The target is a glyoxalase/fosfomycin resistance/dioxygenase domain-containing protein from Bacillaceae. The binding site spans a stretch of β-strands, a neighboring helix and nearby loops, and is largely hydrophobic with polar edges.

Target sequence: MKTLNIHHVGFEVKSQELTRFIYEKYLGFRTEQYMELEGEKIVFLVNDRLRIELIENGRIDEKGLYEAHICFETDCLQILNEKDVSILEGPIRMGNGWTIVFIEGNNGERIELLKRI

The starting design, a 68-residue minibinder: MEVEDILRLYESLLRFFKRLGKDAEEFEEQFRRFEEAMRENGGKISIEDLQEIVILIKQLLQGIEQSN

Predicted structure:
């Protein structure tokens, strides 16, 4: 219950280059992992305490709307069987063995659940 | 990673935002509000407050990106 772990915070960005530069050069982050998922370029940046996901979406440039989400790590995805849970995307099995799913929060928030095994 | 770590990220980005010479008054007011909320609730904040912090971080990033 009170052991729900935050795995990362994710942000859609127009271009990763500037944002990564700021995080790595000025905020002490380093690149943990690159990946592509369904045509989207993803990078994870880490420091000693934080993990940040940057998701590149070049199609949002004139809208100026950036999506953000919080990812919680879980041992169990049984919450997906509950009637009140609205699935936005997934489940997706990633190449690194993770299973992810995006659900909608009660106020329309984009929430990610991640299971490693 | 803890909720407090996300609030520290907000603080770090806010400091960077200010170094760019940007008007940070509203972001500073919100940061003080979240720090006070954590203090009043024993170092905890609601999920709603956490989501709001993430939205504000996104706005800081957008503002930084647009200056370059």
């Amino acid at each position: 219950m009170k052991t729900l772990n935050i795995h990362h915070v994710g942000f859609e960005v127009k271009s990763q280059e500037l944002t990564r530069f700021i995080y790595e050069k000025y905020l002490g982050f380093r690149t943990e992992q690159y990946m592509e998922l369904e045509g989207e370029k993803i990078v994870f940046l880490v420091n000693d305490r934080l993990r940040i996901e940057l998701i590149e979406n070049g199609r949002i440039d004139e809208k100026g709307l950036y999506e953000a989400h919080i990812c919680f790590e879980t041992d169990c995805l049984q919450i997906l069987n509950e009637k009140d849970v609205s699935i936005l995307e997934g489940p997706i099995r990633m190449g690194n063995g993770w299973t992810i799913v995006f659900i909608e929060g009660n106020n329309g928030e984009r929430i990610e659940l991640l299971k490693r095994i | 990673m803890e909720v407090e770590d996300i609030l520290r990220l907000y603080e770090s980005l806010l400091r960077f935002f200010k170094r760019l010479g940007k008007d940070a008054e509203e972001f500073e007011e919100q940061f003080r509000r979240f720090e006070e909320a954590m203090r009043e609730n024993g170092g905890k904040i609601s999920i709603e407050d956490l989501q709001e912090i993430v939205i504000l971080i996104k706005q800081l990033l957008q503002g930084i990106e647009q200056s370059n």

The binder's first helix lies against target residues including Ile6, Leu27 and Leu50, while its third runs past the target's Ile70, Phe11, Tyr23 and Tyr66. Every structure and binding outcome here comes from computation, not measurement. Each variant is compared with the template, the best design up to that point.

## Variant 1: I47L/Q59K

For I47L/Q59K, predicted binding to the target is higher. In the binder's third helix, Ile47 only grazes target Phe72, whereas leucine settles against the ring. Position 59 has no steady contact before or after, so the better hydrophobic fit at 47 is the likelier explanation. Both mutations enter the template.

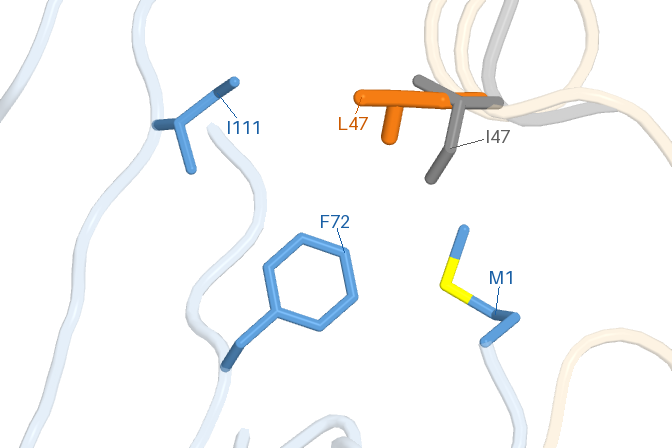
I47L near target Phe72 and Ile111, with the old side chain gray, the new one orange and target residues blue. Dashes in these pictures mark polar contacts in a single prediction; the text goes by what most predictions agree on, which may be fewer bonds.

## Variant 2: Q51D/K58N

With Q51D/K58N, the binder is predicted to bind about as before. Asp51 keeps glutamine's contact with target Glu109 but loses Ile70. Asn58 touches less of the target's loop than lysine does, yet still hydrogen-bonds to the Tyr66 backbone. The template stays.

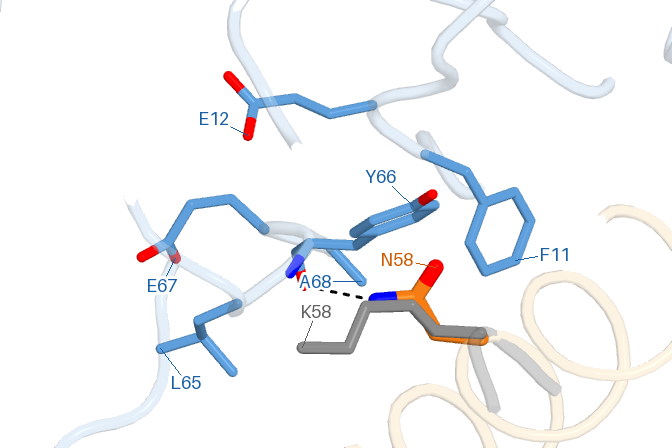
K58N beside target Phe11, Tyr66 and Ala68.

## Variant 3: L9F/Q62W

Computationally, the binder carrying L9F/Q62W compares unfavorably with the template. Phe9, in the first helix, meets the same target residues as leucine, while Trp62 extends beyond target Tyr66 to Glu62 and Leu65. Binder Leu13 and Glu65 lose contacts, suggesting that the added bulk disturbs the fit.

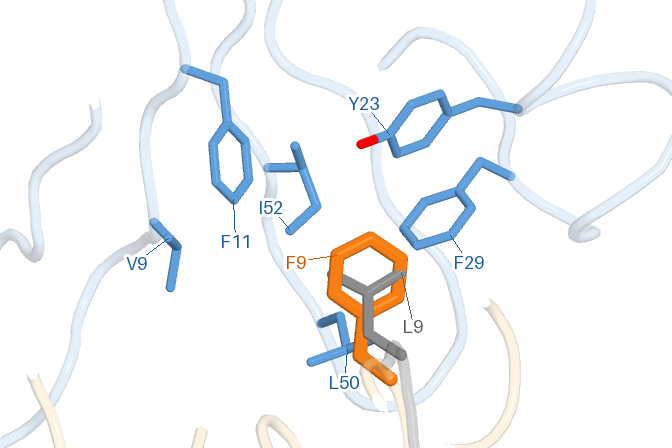
L9F among target Tyr23, Phe29, Leu50 and Ile52.

## Variant 4: K58N/E65V

For K58N/E65V, modelled binding is higher. Asn58 stays against target Phe11 and now hydrogen-bonds to the backbones of Glu12 and Glu67. Val65 trades glutamate's hydrogen bonds to target Lys14, Ser15 and Tyr66 for nonpolar contact with Leu18 and Thr19 on the target's helix.

K58N brought no net gain alongside Q51D, so valine may matter more, though neither mutation is tested alone. Both are carried forward.

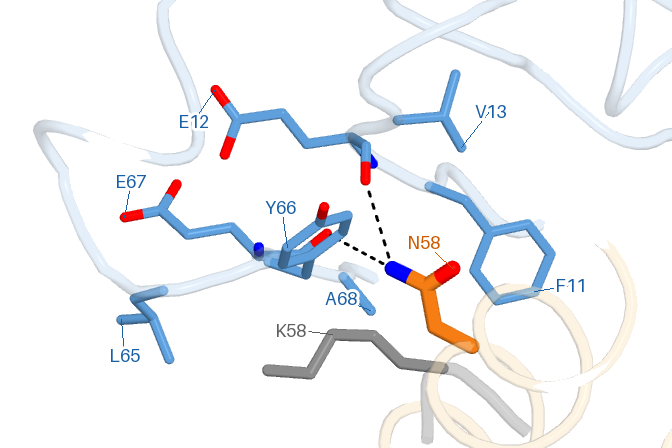
K58N with target Phe11, Glu12 and Glu67.

## Variant 5: I6V/L47V

With I6V/L47V, the binder is expected to bind less readily. Val6 only brushes target Val9, where isoleucine makes firm contact. Val47 touches target Met1 but gives up leucine's hold on Phe72 and Ile111. Valine seems too short at one or both positions.

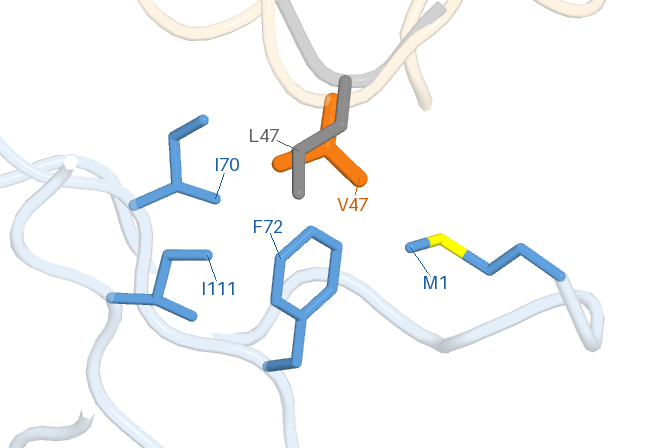
L47V near target Met1, Phe72 and Ile111.

## Variant 6: M1E/I57L

Computationally, M1E/I57L falls far behind the template, and the binder cannot be placed reliably. In the template, binder Met1 lies against target Ile6, His8, Val9 and Leu50, and Ile57 against Phe11. A charge probably suits that mostly nonpolar first patch poorly, but there are no dependable new contacts to check.

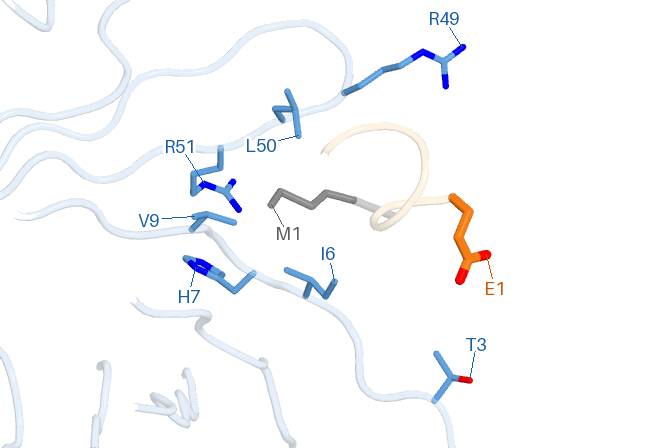
M1E, laid onto the template's pose, near target Ile6, Val9 and Leu50.

## Variant 7: N58E/Q66L

For N58E/Q66L, predicted binding is much lower, and the binder's position is uncertain. Unlike asparagine, glutamate cannot donate a side-chain hydrogen bond to the target's backbone, and it would bring negative charge near target Glu12 and Glu67. Leucine also cannot make binder Gln66's hydrogen bond to target Tyr66. Either change could be responsible.

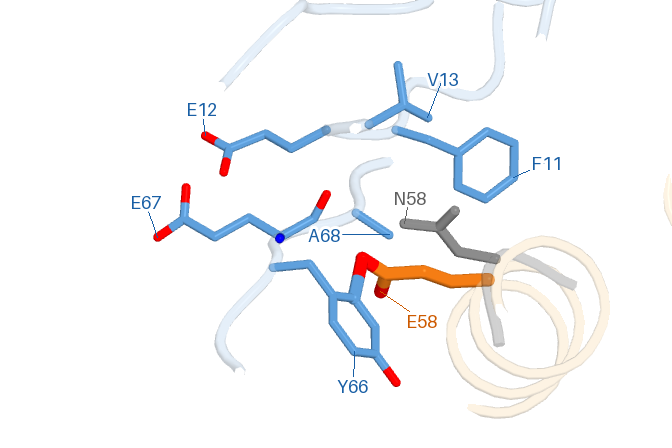
N58E near target Phe11, Glu12 and Glu67.

## Variant 8: L9N/E48D

With L9N/E48D, the binder is predicted to bind about as readily, but in a different pose. Where Leu9 rests against target Tyr23 and Leu50, Asn9 hydrogen-bonds to target Asn5 and Arg49. Asp48 loses glutamate's hydrogen bond to target Asn107. The tie says little about whether asparagine suits the original pocket, and the template stays.

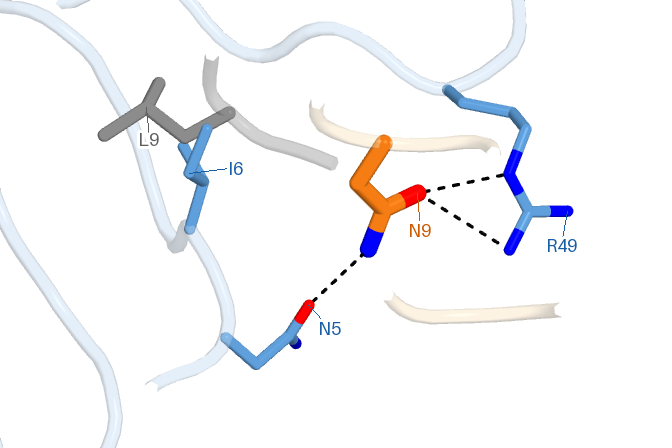
L9N near target Asn5 and Arg49, with the old binder laid onto the new pose.

## Variant 9: L61F/V65I

Computationally, the binder carrying L61F/V65I compares very unfavorably with the template. Phe61 keeps leucine's contacts with target Thr19, Ile22 and Tyr23, but Ile65 only skims Leu18 and Ile22. Binder Leu9 loses target Tyr23, and Asn58 loses its bond to Glu12. The larger side chains may prop the binder away from the target's helix.

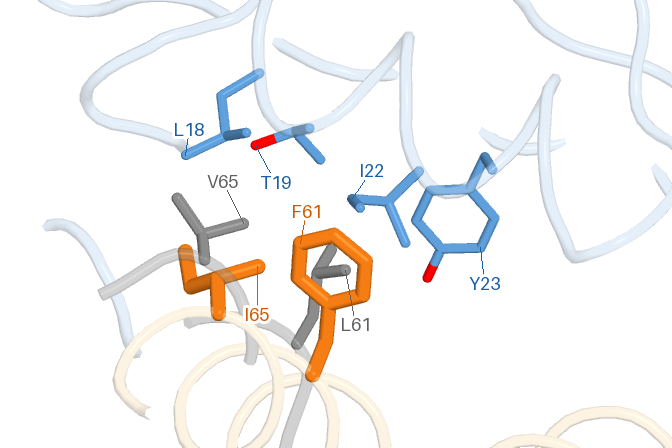
L61F and V65I against target Leu18, Thr19, Ile22 and Tyr23.

## Variant 10: D5W/Q51K

For D5W/Q51K, modelled binding is far lower, and the pose changes. Binder Asp5's salt bridge to target Arg49 disappears, with Trp5 landing by Leu18 and Thr19 instead. Lys51 finds no steady partner, whereas glutamine hydrogen-bonds to the target's Ala68 backbone. These polar links may help hold the binder in register.

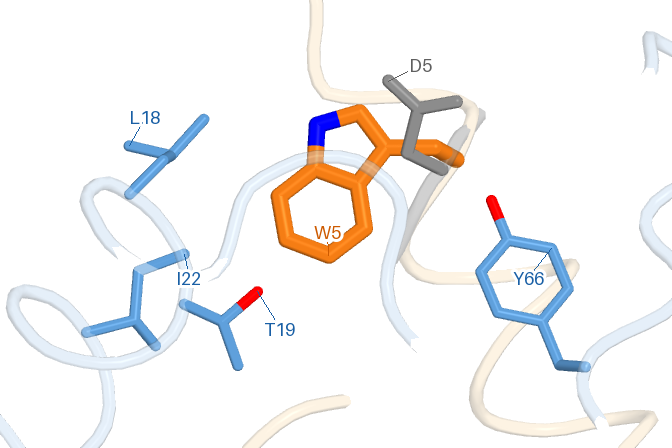
D5W near target Leu18 and Thr19, with the old binder laid onto the new pose.

## Variant 11: L9F/L50I

With L9F/L50I, the binder is expected to bind much less readily, and no trustworthy pose emerges. Phenylalanine again replaces the leucine facing target Tyr23 and Leu50, while isoleucine shifts the branch point of the side chain touching target Ile70. Both could upset the fit, but neither can be singled out.

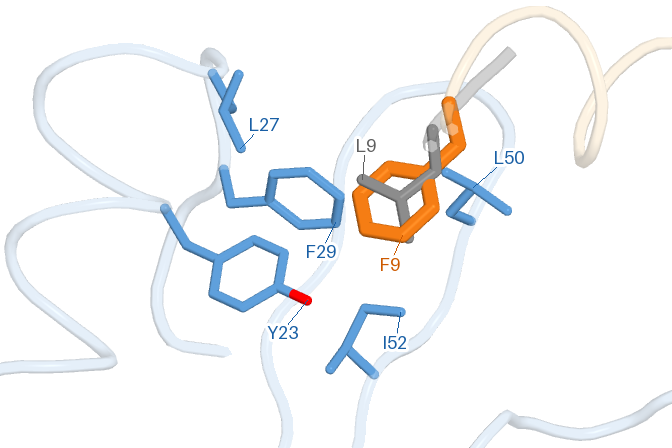
L9F, laid onto the template's pose, near target Tyr23, Phe29 and Leu50.

## Variant 12: L61F/Q66L

Computationally, L61F/Q66L fares far worse than the template. Phe61 retains leucine's neighbors, but binder Leu9 again loses target Tyr23, and Ile64 loses Ile22. Leu66 replaces the hydrogen bond to target Tyr66 with a glancing touch. The repeated loss at Tyr23 hints that a ring at 61 crowds the interface.

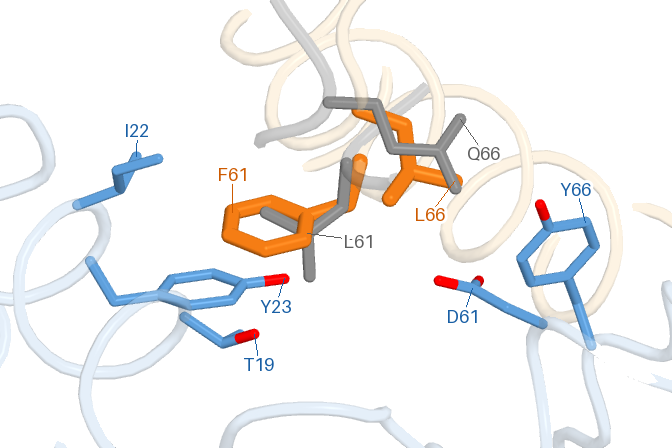
L61F and Q66L with target Thr19, Ile22, Tyr23 and Tyr66.

## Variant 13: D5E/L47V

For D5E/L47V, predicted binding is much lower, with the binder in another pose. Glu5 keeps the negative charge but leaves target Arg49, hydrogen-bonding instead to the backbones of Lys14 and Ser15. Val47 loses target Phe72 and Ile111 and gains nothing steady. Since L47V has already appeared in a setback, Glu5 cannot simply take the blame.

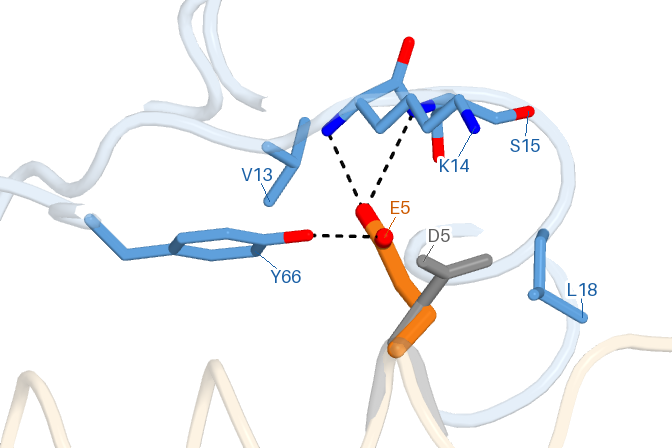
D5E near target Lys14, Ser15 and Leu18, with the old binder laid onto the new pose.

## Variant 14: F16Y/L61Y

With F16Y/L61Y, the binder is predicted to bind far less readily. Tyr16 keeps target Tyr26 but loses Ile22. Tyr61 turns toward target Val13 and hydrogen-bonds to Thr19, abandoning Ile22 and Tyr23. The new bond apparently does not make up for the lost hydrophobic contact.

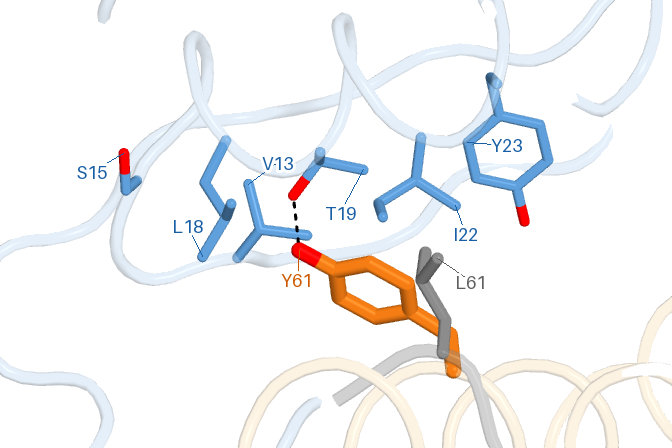
L61Y among target Val13, Thr19, Ile22 and Tyr23.

## Variant 15: M1A/N58F

Computationally, the binder carrying M1A/N58F does far worse than the template, and its placement is unreliable. Alanine lacks methionine's reach across target Ile6, Val9 and Leu50. Phenylalanine's side chain cannot make Asn58's hydrogen bonds to the target backbone. Either loss is a plausible cause.

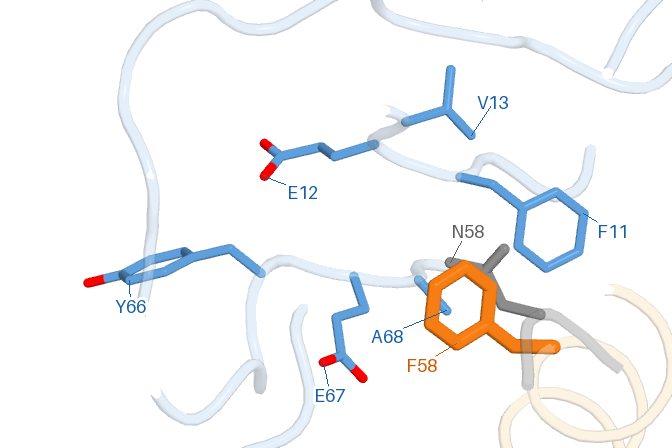
N58F near target Phe11, Glu12 and Glu67.

## Variant 16: L9Y/Q62A

For L9Y/Q62A, modelled binding is far lower. Tyr9 keeps leucine's partners, adds target Phe11, Phe29 and Ile52, and hydrogen-bonds to Tyr23. Ala62 keeps target Tyr66 but loses Val13, and binder Leu61 slips off Ile22. The contacts do not readily explain so large a drop, though every aromatic tried at 9 has accompanied a decline.

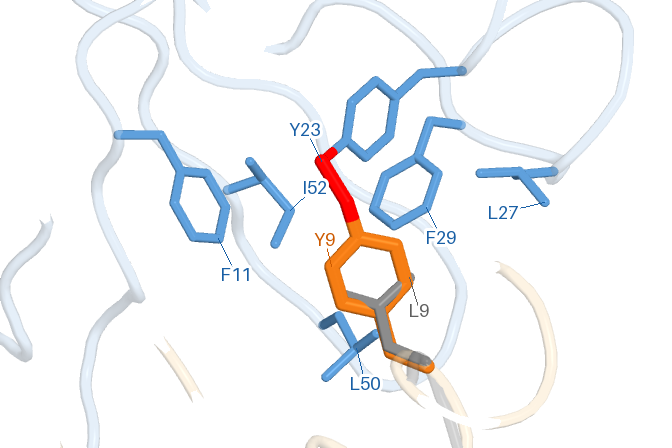
L9Y among target Phe11, Tyr23, Phe29 and Ile52.

## Variant 17: E2T/V54A

With E2T/V54A, the binder is expected to bind more readily. Thr2 brushes target Ile6, where glutamate has no steady contact. Ala54 only lightly touches target Val9, Phe11, Ala68 and Ile70, whereas valine presses against Val9, Ala68 and Ile70. The contacts offer no clear reason for the gain, but a smaller residue may let the helix sit more comfortably on the strands. Both mutations join the template.

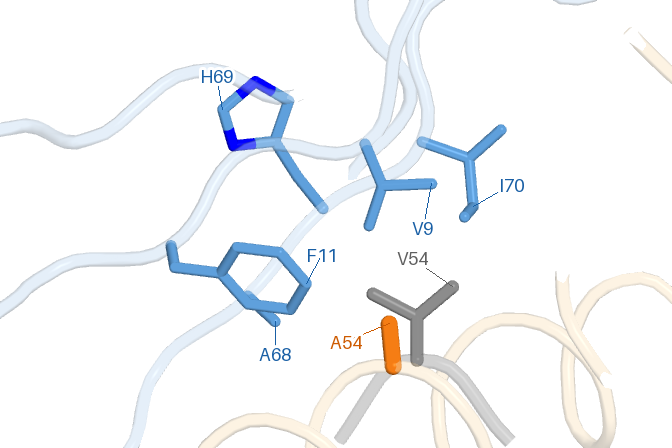
V54A facing target Val9, Phe11, Ala68 and Ile70.

## Variant 18: S12T/L61I

Computationally, the binder carrying S12T/L61I compares favorably with the template. Thr12 just reaches target Leu27, where serine has no steady contact. Ile61 keeps target Ile22 and Tyr23 but releases Thr19, which now hydrogen-bonds to binder Gln62. Isoleucine may supply hydrophobic contact without a ring's bulk, although the two mutations are not separated. Both are kept.

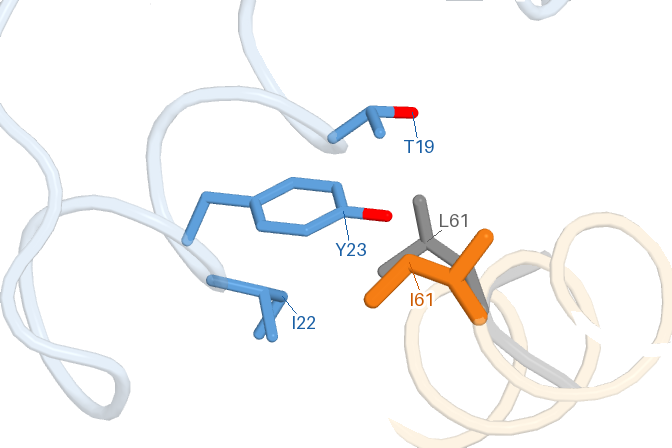
L61I beside target Thr19, Ile22 and Tyr23.

## What this target wants

The best design is variant 18, which combines E2T/S12T/I47L/V54A/K58N/Q59K/L61I/E65V. It has a confidently modelled interface and is predicted to bind far better than the starting design.

Final sequence: MTVEDILRLYETLLRFFKRLGKDAEEFEEQFRRFEEAMRENGGKISLEDLQEIAILINKLIQGIVQSN

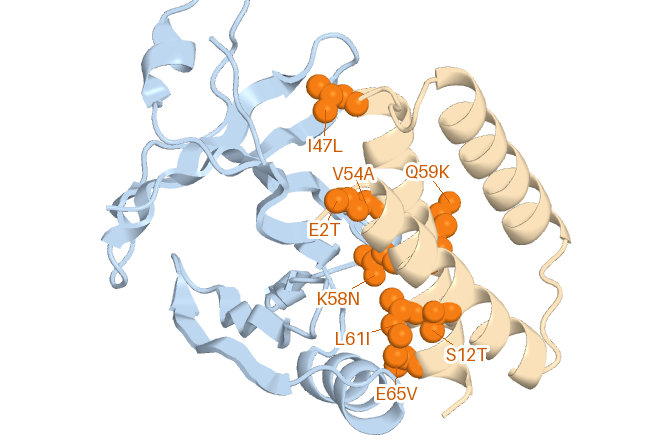
The final complex, with the target pale blue, the binder pale orange and side chains that differ from the start as orange spheres.

Mutations came in pairs, so preferences at individual positions are inferences. Along the binder's third helix, the predictions favor closely fitting aliphatic side chains: Leu47 against target Phe72 and Ile111, Leu50 against Ile70, Ile57 against Phe11, Ile61 against Ile22 and Tyr23, and Val65 against Leu18 and Thr19. A small alanine is accommodated at 54. On the first helix and the loop before it, they favor keeping binder Met1, Ile6, Leu9 and Phe16 on the hydrophobic surface running from target Ile6 and Val9 to Tyr26.

Among polar residues, the predictions favor binder Asp5 paired with target Arg49, and neutral amides that can reach the target's backbone: Gln51 to Ala68, and Asn58 to Glu12 and Glu67. They disfavor variants with aromatic rings at binder positions 9 or 61, valine at 47, glutamate or phenylalanine at 58, leucine at 66, or a replacement for Met1 or Asp5. In these models, a well-matched shape seems to count for more than a bigger side chain with more contacts.